# Antibody variants against a DUF4219 domain-containing protein

The target is a DUF4219 domain-containing protein from Ophiocordyceps polyrhachis-furcata BCC 54312.

Target sequence: MGRDFEVSREKYSFAKLSGSGNYTHWALRMDSLLIREKLQGALGSIAHNKSEDALALIRLQLEDGPLTQIMHLRSAKEAWDKLKDLYNPGYAL

Starting antibody Fv, with VH and VL each numbered sequentially: VH: EVQLVESGGGLVQPGGSLRLSCAASGFTFSDYDMHWVRQAPGKGLEWVASIRLERGRTYYADSVKGRFTISADTSKNTAYLQMNSLRAEDTAVYYCARDNGFDSFDYWGQGTLVTVSS VL: DIQMTQSPSSLSASVGDRVTITCRASQSVLFYLAWYQQKPGKAPKLLIYSAINLQSGVPSRFSGSRSGTDFTLTISSLQPEDFATYYCQQGFSRPWTFGQGTKVEIK

Computed backbone of the complex, before any changes:
């Protein structure tokens, strides 16, 4: 019960996305987490059947600012792409 | 069916200008990002410019920044590449391509040749 | 800029062979990796997007995979129409960059 929750929390323990300053390192670690959970395919397809699971994990790794920017989105791919647009230092003009 | 048709290529002297057009059909043009990609004779592919139609943002490769302008007219379903101050190294086949929403190019035109030579 | 390095630059193969082409990114591009096929005088054609997803209308003998910054295009049983040049492309960070190409020729 509490042990299972804390083990899961330790698996996902890395700095939450706070903005452009940590996007690149955050994205690499988030990608690794999604691979480990077998959810990476949801980032490659809007209609992926595990999109809700991947979106839930992404949301848990966001500070409130980034979370507000994507909280209305319904797919992991859409959320992932929006965060890239907003916070990847080399992506936006 | 999705179609992209480029036009406007030709022979031009260094320092000259050309405007390329990319007429699109078979899809809702304003829903997609559009790109220009070029290929010098016997060489690989080089991304040139992008336009994000939903927000109107434009992006350029460093090699063309300040000289080329990408634009679009959604009423005509057409993207454009205005090329100014052309150089010999701009000689290439220019393709327009549609973004599939994943920063990959799912449909391409057949290309238009631009030759920059004295 | 993210450099995409393909290997090999060219290969010779026979119809029915299993062909593997690799693409290495100079830094992580996550899953933002596409594969294209180009025949002489033609525009590129998308085969694989997001590293592993087969484009509609592309034969199932084509597949993509990722291991870190290494990406692989596999043709499980080469057909006569598969002799072409193949390019990878990253879509993670601008400028979008392509590999130098891999020419697949008949043996």
């Amino acid at each position: 019960m509490g042990r299972d929750f804390e083990v899961s929390r330790e698996k996902y323990s890395f700095a939450k996305l706070s903005g452009s300053g940590n996007y690149t390192h955050w994205a690499l670690r988030m990608d690794s987490l999604l691979i480990r959970e077998k959810l990476q395919g949801a980032l490659g397809s809007i209609a992926h059947n595990k999109s809700e699971d991947a979106l839930a994990l992404i949301r848990l790794q966001l500070e409130d600012g980034p979370l507000t920017q994507i909280m209305h989105l319904r797919s992991a791919k859409e959320a992932w792409d929006k965060l890239k647009d907003l916070y990847n230092p080399g992506y936006a003009l | 069916e999705v179609q992209l048709v480029e036009s406007g290529g030709g022979l031009v002297q260094p320092g000259g200008s050309l405007r390329l057009s990319c007429a699109a059909s078979g899809f809702t043009f304003s829903d997609y990002d559009m790109h220009w990609v070029r290929q010098a004779p016997g060489k690989g592919l080089e991304w040139v410019a992008s336009i994000r139609l939903e927000r109107g943002r434009t992006y350029y490769a460093d090699s063309v920044k300040g000289r080329f302008t990408i634009s679009a007219d959604t009423s005509k379903n057409t993207a454009y590449l205005q090329m100014n101050s052309l150089r010999a190294e701009d000689t290439a086949v220019y393709y327009c391509a549609r973004d599939n929403g994943f920063d990959s190019f799912d449909y391409w035109g057949q290309g238009t040749l631009v030759t920059v030579s004295s | 800029d993210i450099q995409m390095t393909q290997s090999p630059s060219s290969l010779s193969a026979s119809v029915g062979d299993r062909v593997t082409i690799t693409c290495r990114a100079s830094q992580s591009v996550l899953f933002y990796l596409a594969w294209y096929q180009q025949k002489p005088g033609k525009a590129p054609k998308l085969l694989i997007y997001s590293a592993i997803n087969l484009q509609s209308g592309v034969p199932s003998r084509f597949s993509g995979s990722r291991s870190g910054t290494d990406f692989t295009l596999t043709i499980s049983s080469l057909q006569p129409e598969d002799f072409a040049t193949y390019y990878c492309q990253q879509g993670f960070s601008r400028p979008w960059t392509f590999g130098q190409g891999t020419k697949v020729e008949i043996k």

All structures and binding outcomes here are computed predictions, and none has been measured in an assay.

Variant 1. With leucine in place of VH Asp103, predicted binding drops. This replacement in CDR-H3 exchanges a negative charge for a hydrophobic branch. Neither the starting design nor the variant is placed reliably on the target, so no contact explains the drop. The starting design remains the running best.

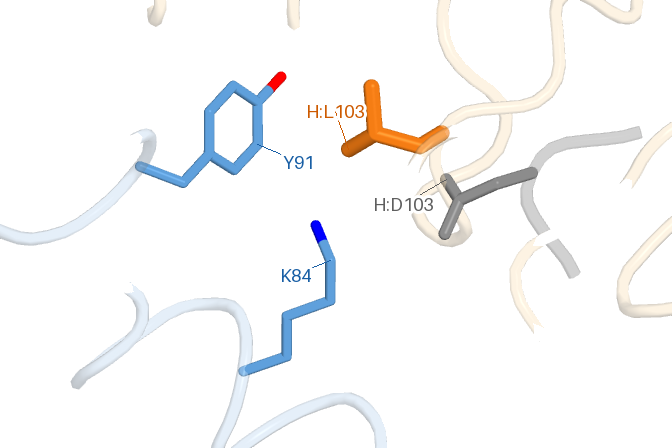
Leucine in place of VH Asp103, with target Lys84 and Tyr91; close-ups show old side chains in gray, new ones in orange and target residues in blue. Throughout, dashed lines are the polar contacts of just the one model drawn; the discussion ignores those that don't recur across predictions.

Variant 2. Threonine in place of VH Asp99 is predicted to be indistinguishable from the running best. Another CDR-H3 charge is removed, this time for a small polar side chain. The binding geometry stays uncertain, leaving no contacts to interpret, and Asp99 stays.

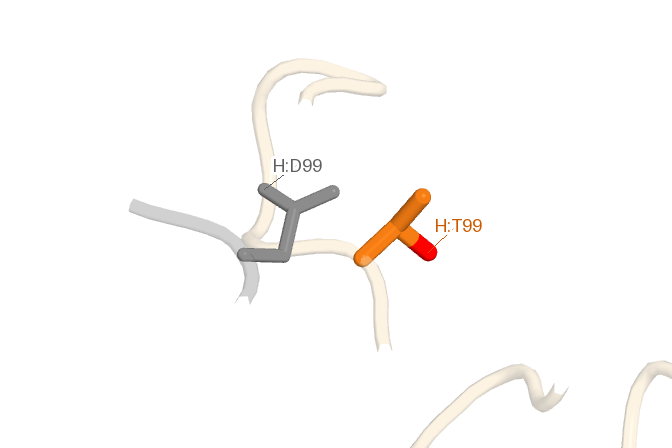
Threonine in place of VH Asp99, with no target residue near enough to draw.

Variant 3. Methionine in place of VL Asn53, together with leucine in place of VL Phe92, appears detrimental to predicted binding. CDR-L2 loses a polar amide and CDR-L3 an aromatic ring. With the complex still unsettled, the cost cannot be traced to a contact or to either replacement. Neither is kept.

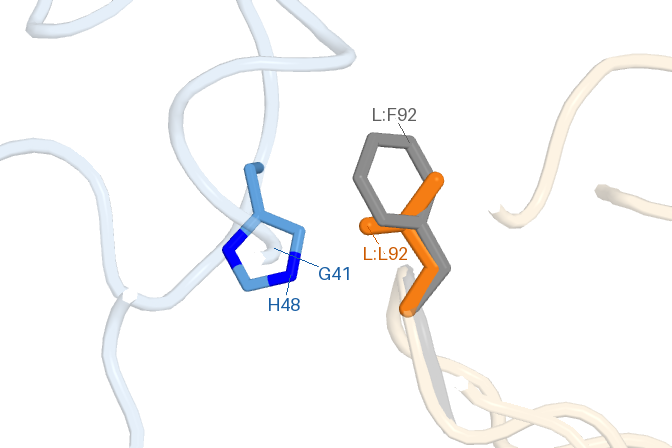
Leucine in place of VL Phe92, with target Gly41 and His48 and the old binder superimposed on the new pose.

Variant 4. With tryptophan in place of VL Phe31 and tyrosine in place of VL Arg94, predicted binding rises. The antibody now takes up a well-defined position. In CDR-L1, Trp31 lies against target Gln40, Leu43 and Gly44, while Tyr94 in CDR-L3 only grazes target Gly90 and Tyr91. Glycine leaves backbone exposed for a flat ring to cover, which may suit Trp31, but either replacement could be responsible. Both enter the running best.

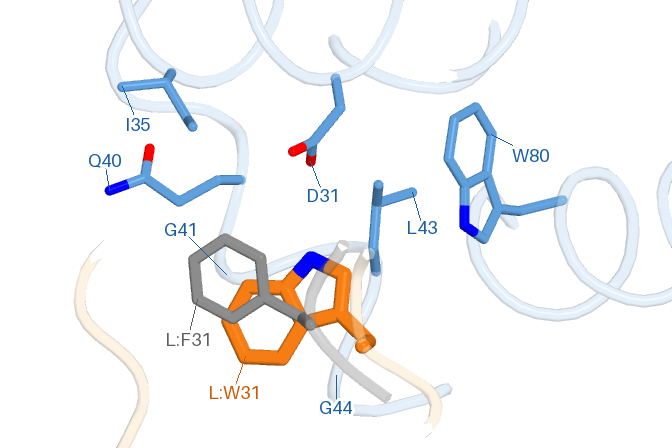
Tryptophan in place of VL Phe31, with target Asp31, Gln40, Leu43, Gly44 and their neighbors.

Variant 5. Aspartate in place of VL Tyr32, with glycine in place of VL Ser93, is predicted to bind more loosely than the running best. Tyr32 rests on target Trp80 and Lys84 and hydrogen-bonds to target Asp81. Asp32 forms a salt bridge with Lys84 but gives up the other partners, and Gly93 loses serine's light touch on target Asn88. VL Phe92 also leaves target Tyr23 and Lys84, although CDR-H2 gains contacts with target Tyr91. The new charge pair seems not to repay the lost aromatic packing, though the replacements are not tested separately. Both are discarded.

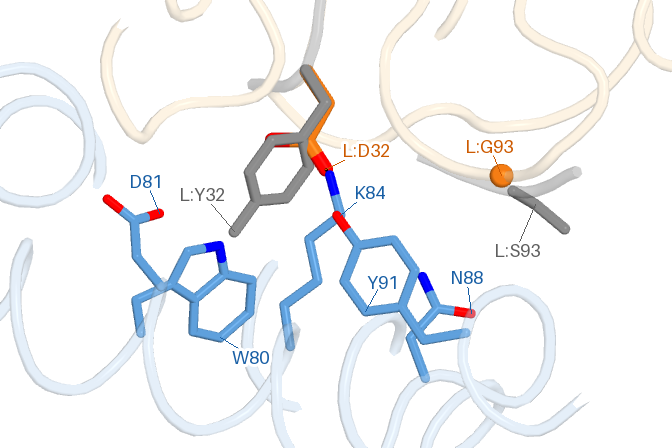
Aspartate in place of VL Tyr32 and glycine in place of VL Ser93, with target Trp80, Asp81, Lys84, Asn88 and Tyr91.

Variant 6. Glutamine in place of VL Ser93, with tyrosine in place of VL Pro95, appears highly detrimental to predicted binding. Beforehand, Ser93 brushes target Asn88 and Pro95 sits against target Tyr91. Afterward, the model finds no dependable arrangement. Proline restricts the backbone, so removing it while enlarging both side chains may reshape CDR-L3. The running best is unchanged.

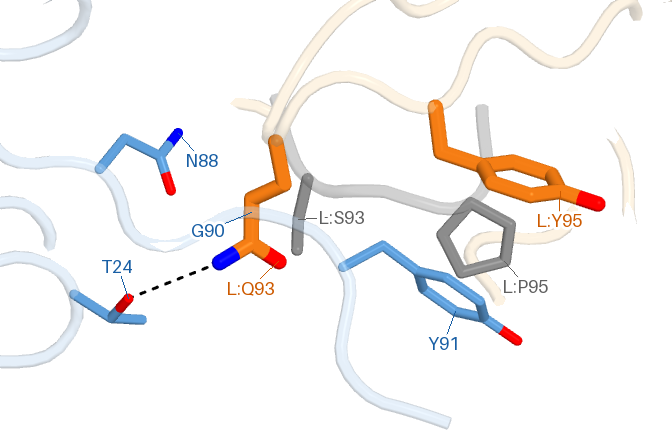
Glutamine in place of VL Ser93 and tyrosine in place of VL Pro95, with target Thr24, Asn88, Gly90 and Tyr91.

Variant 7. With glycine in place of VL Phe92, predicted binding falls. The phenylalanine packs against target Tyr23 and Lys84, and its backbone hydrogen-bonds to target Asn88. Glycine could in principle keep that bond, yet the pose becomes uncertain. Since the earlier leucine variant also lacked the ring and fared worse, a large aromatic group plausibly matters here. Phe92 stays.

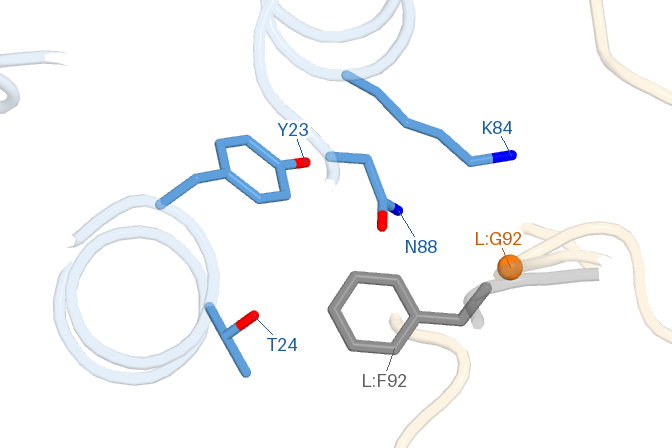
Glycine in place of VL Phe92, with target Tyr23, Thr24, Lys84 and Asn88.

Variant 8. Phenylalanine in place of VL Leu30 is expected to bind far more tightly than the running best. Both side chains meet the same helical patch of target Ala27, Leu28, Asp31 and Trp80, so the broader ring presumably fills it better. Across the interface, VH Arg52, Tyr59 and Asp103 all gain contacts with target Tyr91, suggesting that a better local fit can reseat the whole antibody. Phe30 is carried forward.

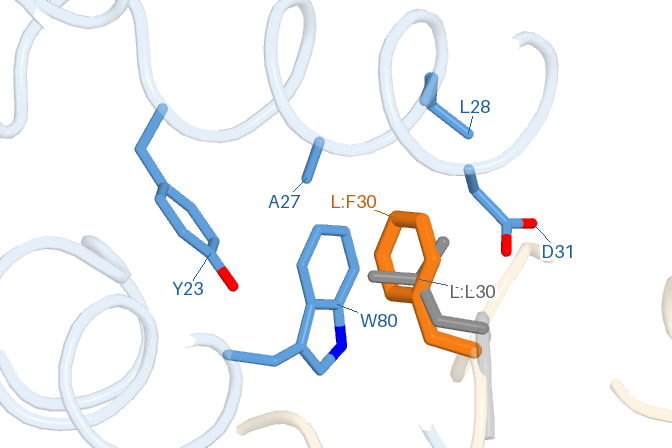
Phenylalanine in place of VL Leu30, with target Tyr23, Ala27, Leu28, Asp31 and Trp80.

Variant 9. Leucine in place of VH Tyr59, with phenylalanine in place of VL Trp31, appears beneficial to predicted binding. Tyr59, in CDR-H2, hydrogen-bonds to the backbone of target Tyr91 and packs against it and target Leu93, whereas Leu59 has no lasting contact. Phe31, the starting residue, still covers target Gln40, Leu43 and Gly44 but no longer Gly41. These losses do not explain the gain, though they show that tryptophan is not required at this position. Both replacements are kept.

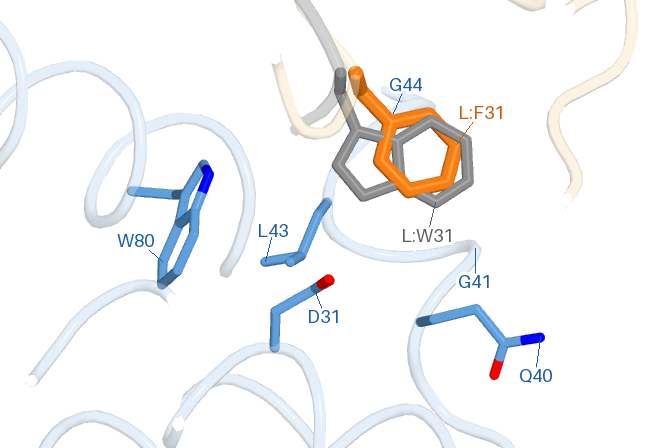
Phenylalanine in place of VL Trp31, with target Gln40, Gly41, Leu43, Gly44 and their neighbors.

Variant 10. With asparagine in place of VL Gly91, predicted binding rises. Either residue hydrogen-bonds to target Lys84 through its own backbone, and the new side chain adds no direct contact. Elsewhere, VH Arg52 trades a salt bridge with target Asp85 for a hydrogen bond to target Tyr91, and VL Trp96 leaves that tyrosine. The benefit may be indirect, perhaps from a less flexible CDR-L3. Asn91 joins the running best.

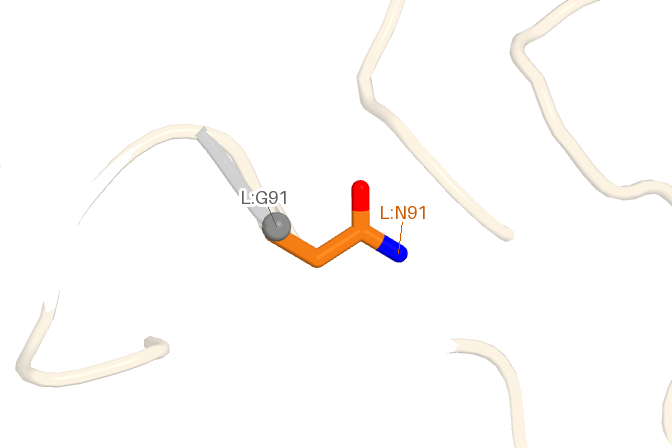
Asparagine in place of VL Gly91, with no target residue near enough to draw.

Variant 11. Proline in place of VH Arg52, with methionine in place of VL Phe30, is predicted to bind far more loosely than the running best. Arg52's hydrogen bond to target Tyr91 and Phe30's packing around target Trp80 give way to a complex that cannot be placed reliably. Proline cannot donate that bond and may distort CDR-H2, while methionine, like the original leucine, lacks a flat ring. Either could do the damage, and neither is kept.

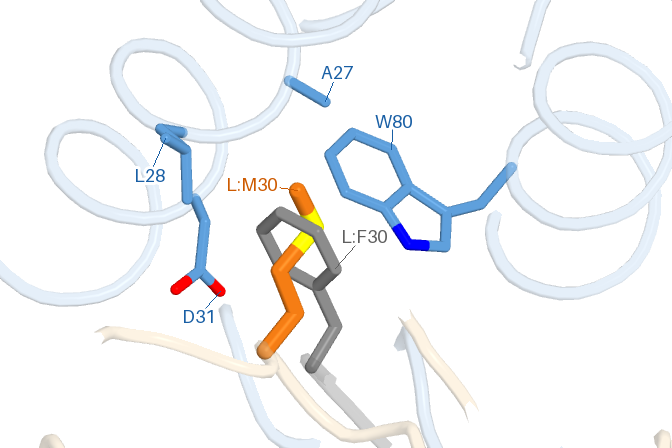
Methionine in place of VL Phe30, with target Ala27, Leu28, Asp31 and Trp80.

Variant 12. Serine in place of VH Asp103 appears detrimental to predicted binding. The aspartate forms a salt bridge with target Lys84, and both hydrogen-bonds to and packs against target Tyr91. Shorter and neutral, serine scarcely reaches either. The carboxylate seems to be what counts, consistent with the earlier result for leucine. Asp103 stays.

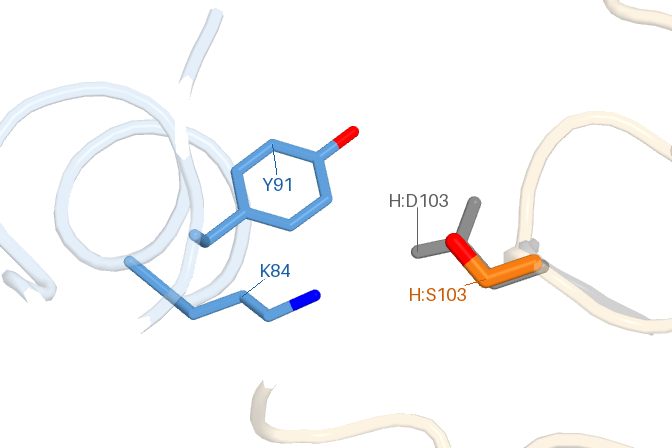
Serine in place of VH Asp103, with target Lys84 and Tyr91.

Variant 13. With asparagine in place of VH Arg52, predicted binding drops. Asn52 loses the hydrogen bond to target Tyr91 and only skims target Leu93, while VH Arg57 loses its bond to the Leu93 backbone. VH Leu59 and VL Tyr94 gain packing on the target's C-terminal end, apparently too little to compensate. Arginine's long reach probably matters, and it is retained.

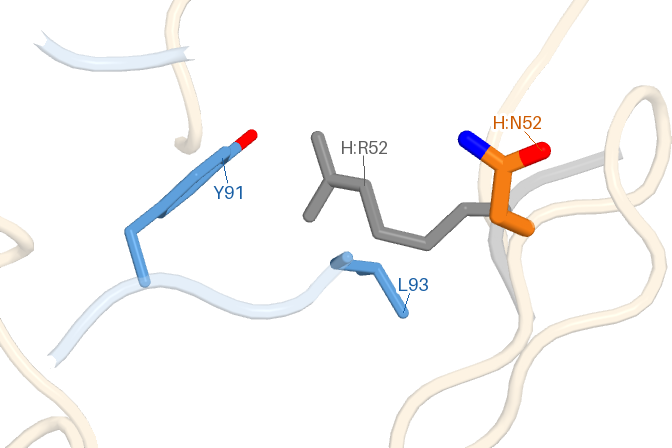
Asparagine in place of VH Arg52, with target Tyr91 and Leu93.

Variant 14. Serine in place of VH Arg55, with proline in place of VH Asp103, is expected to bind more loosely than the running best. Neither new residue holds a contact. Arg55, in CDR-H2, is only marginally near target Asp85, so losing Asp103's bonds to target Lys84 and Tyr91 is the likelier cause, as the serine-only variant at 103 suggests. VH Arg57 again releases the target backbone, and gains elsewhere, including a salt bridge from VH Arg52 to Asp85, do not offset the losses. Both replacements are discarded.

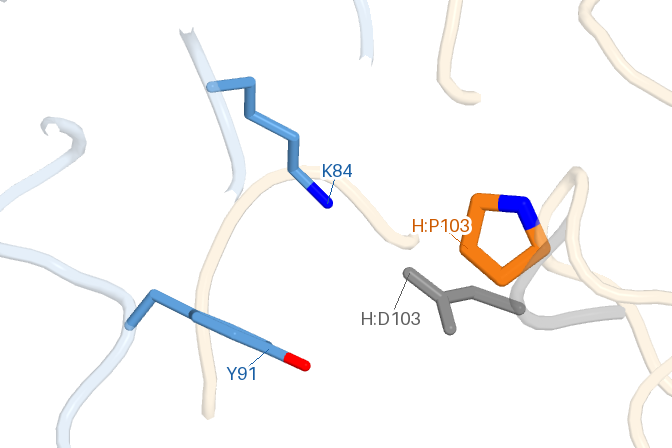
Proline in place of VH Asp103, with target Lys84 and Tyr91.

Variant 15. Threonine in place of VL Ser28 appears inconsequential for predicted binding. The added methyl group in CDR-L1 turns a glancing contact with target Leu28 into packing, perhaps too peripheral to matter. Ser28 stays.

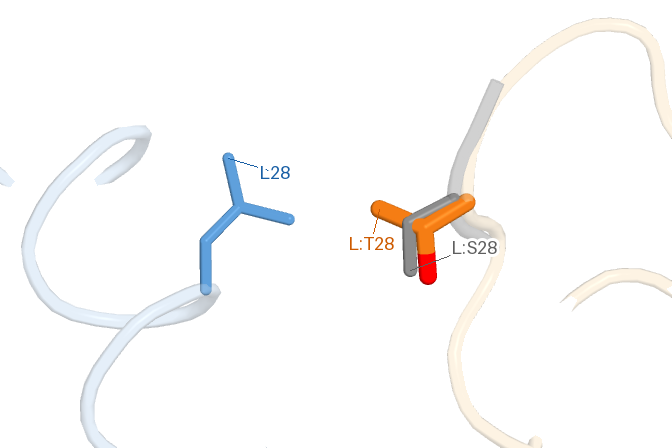
Threonine in place of VL Ser28, with target Leu28.

The overall best is variant 10, which has a confidently modelled interface and is predicted to bind far better than the starting design. It differs from the start by VH Leu59 and VL Phe30, Asn91 and Tyr94.

Final sequence: VH: EVQLVESGGGLVQPGGSLRLSCAASGFTFSDYDMHWVRQAPGKGLEWVASIRLERGRTLYADSVKGRFTISADTSKNTAYLQMNSLRAEDTAVYYCARDNGFDSFDYWGQGTLVTVSS VL: DIQMTQSPSSLSASVGDRVTITCRASQSVFFYLAWYQQKPGKAPKLLIYSAINLQSGVPSRFSGSRSGTDFTLTISSLQPEDFATYYCQQNFSYPWTFGQGTKVEIK

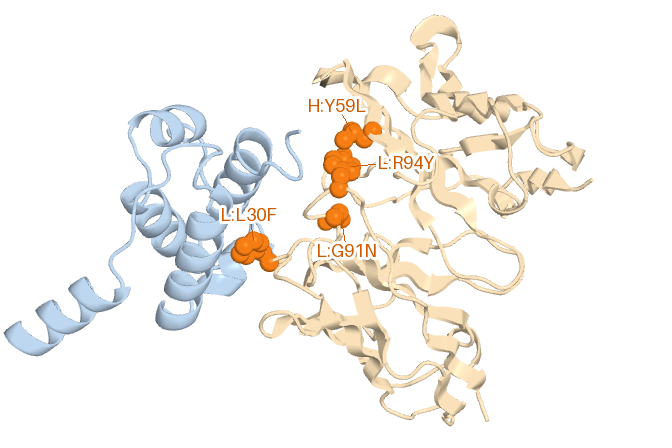
The final complex, with the target in pale blue, the antibody in pale orange and side chains that differ from the start as orange spheres.

Against this target, the predictions favor aromatic VL side chains on the helices. Phenylalanine at VL 30, the clearest single gain, covers target Ala27, Leu28 and Trp80. VL Tyr32 pairs packing on target Trp80 and Lys84 with a hydrogen bond to Asp81, and VL Phe92 spans target Tyr23, Lys84 and Asn88. At VL 31, phenylalanine suffices for the patch around target Leu43.

Polar groups complete the predicted interface. VH 103 favors an acid between target Lys84 and Tyr91, and VH 52 a long hydrogen-bond donor directed at Tyr91. VH Arg57 and VL Tyr94 hold the backbone of the target's C-terminal loop, while framework VL Arg66 pairs with target Asp31. Asparagine is preferred over glycine at VL 91.

The predictions disfavor removing the rings at VL 30 and 92, neutralizing VH Asp103 or shortening VH Arg52. On the weaker evidence of paired replacements, they also disfavor disturbing VL Tyr32 or Pro95. An added contact is not enough in itself to improve predicted binding, especially when it costs one of these.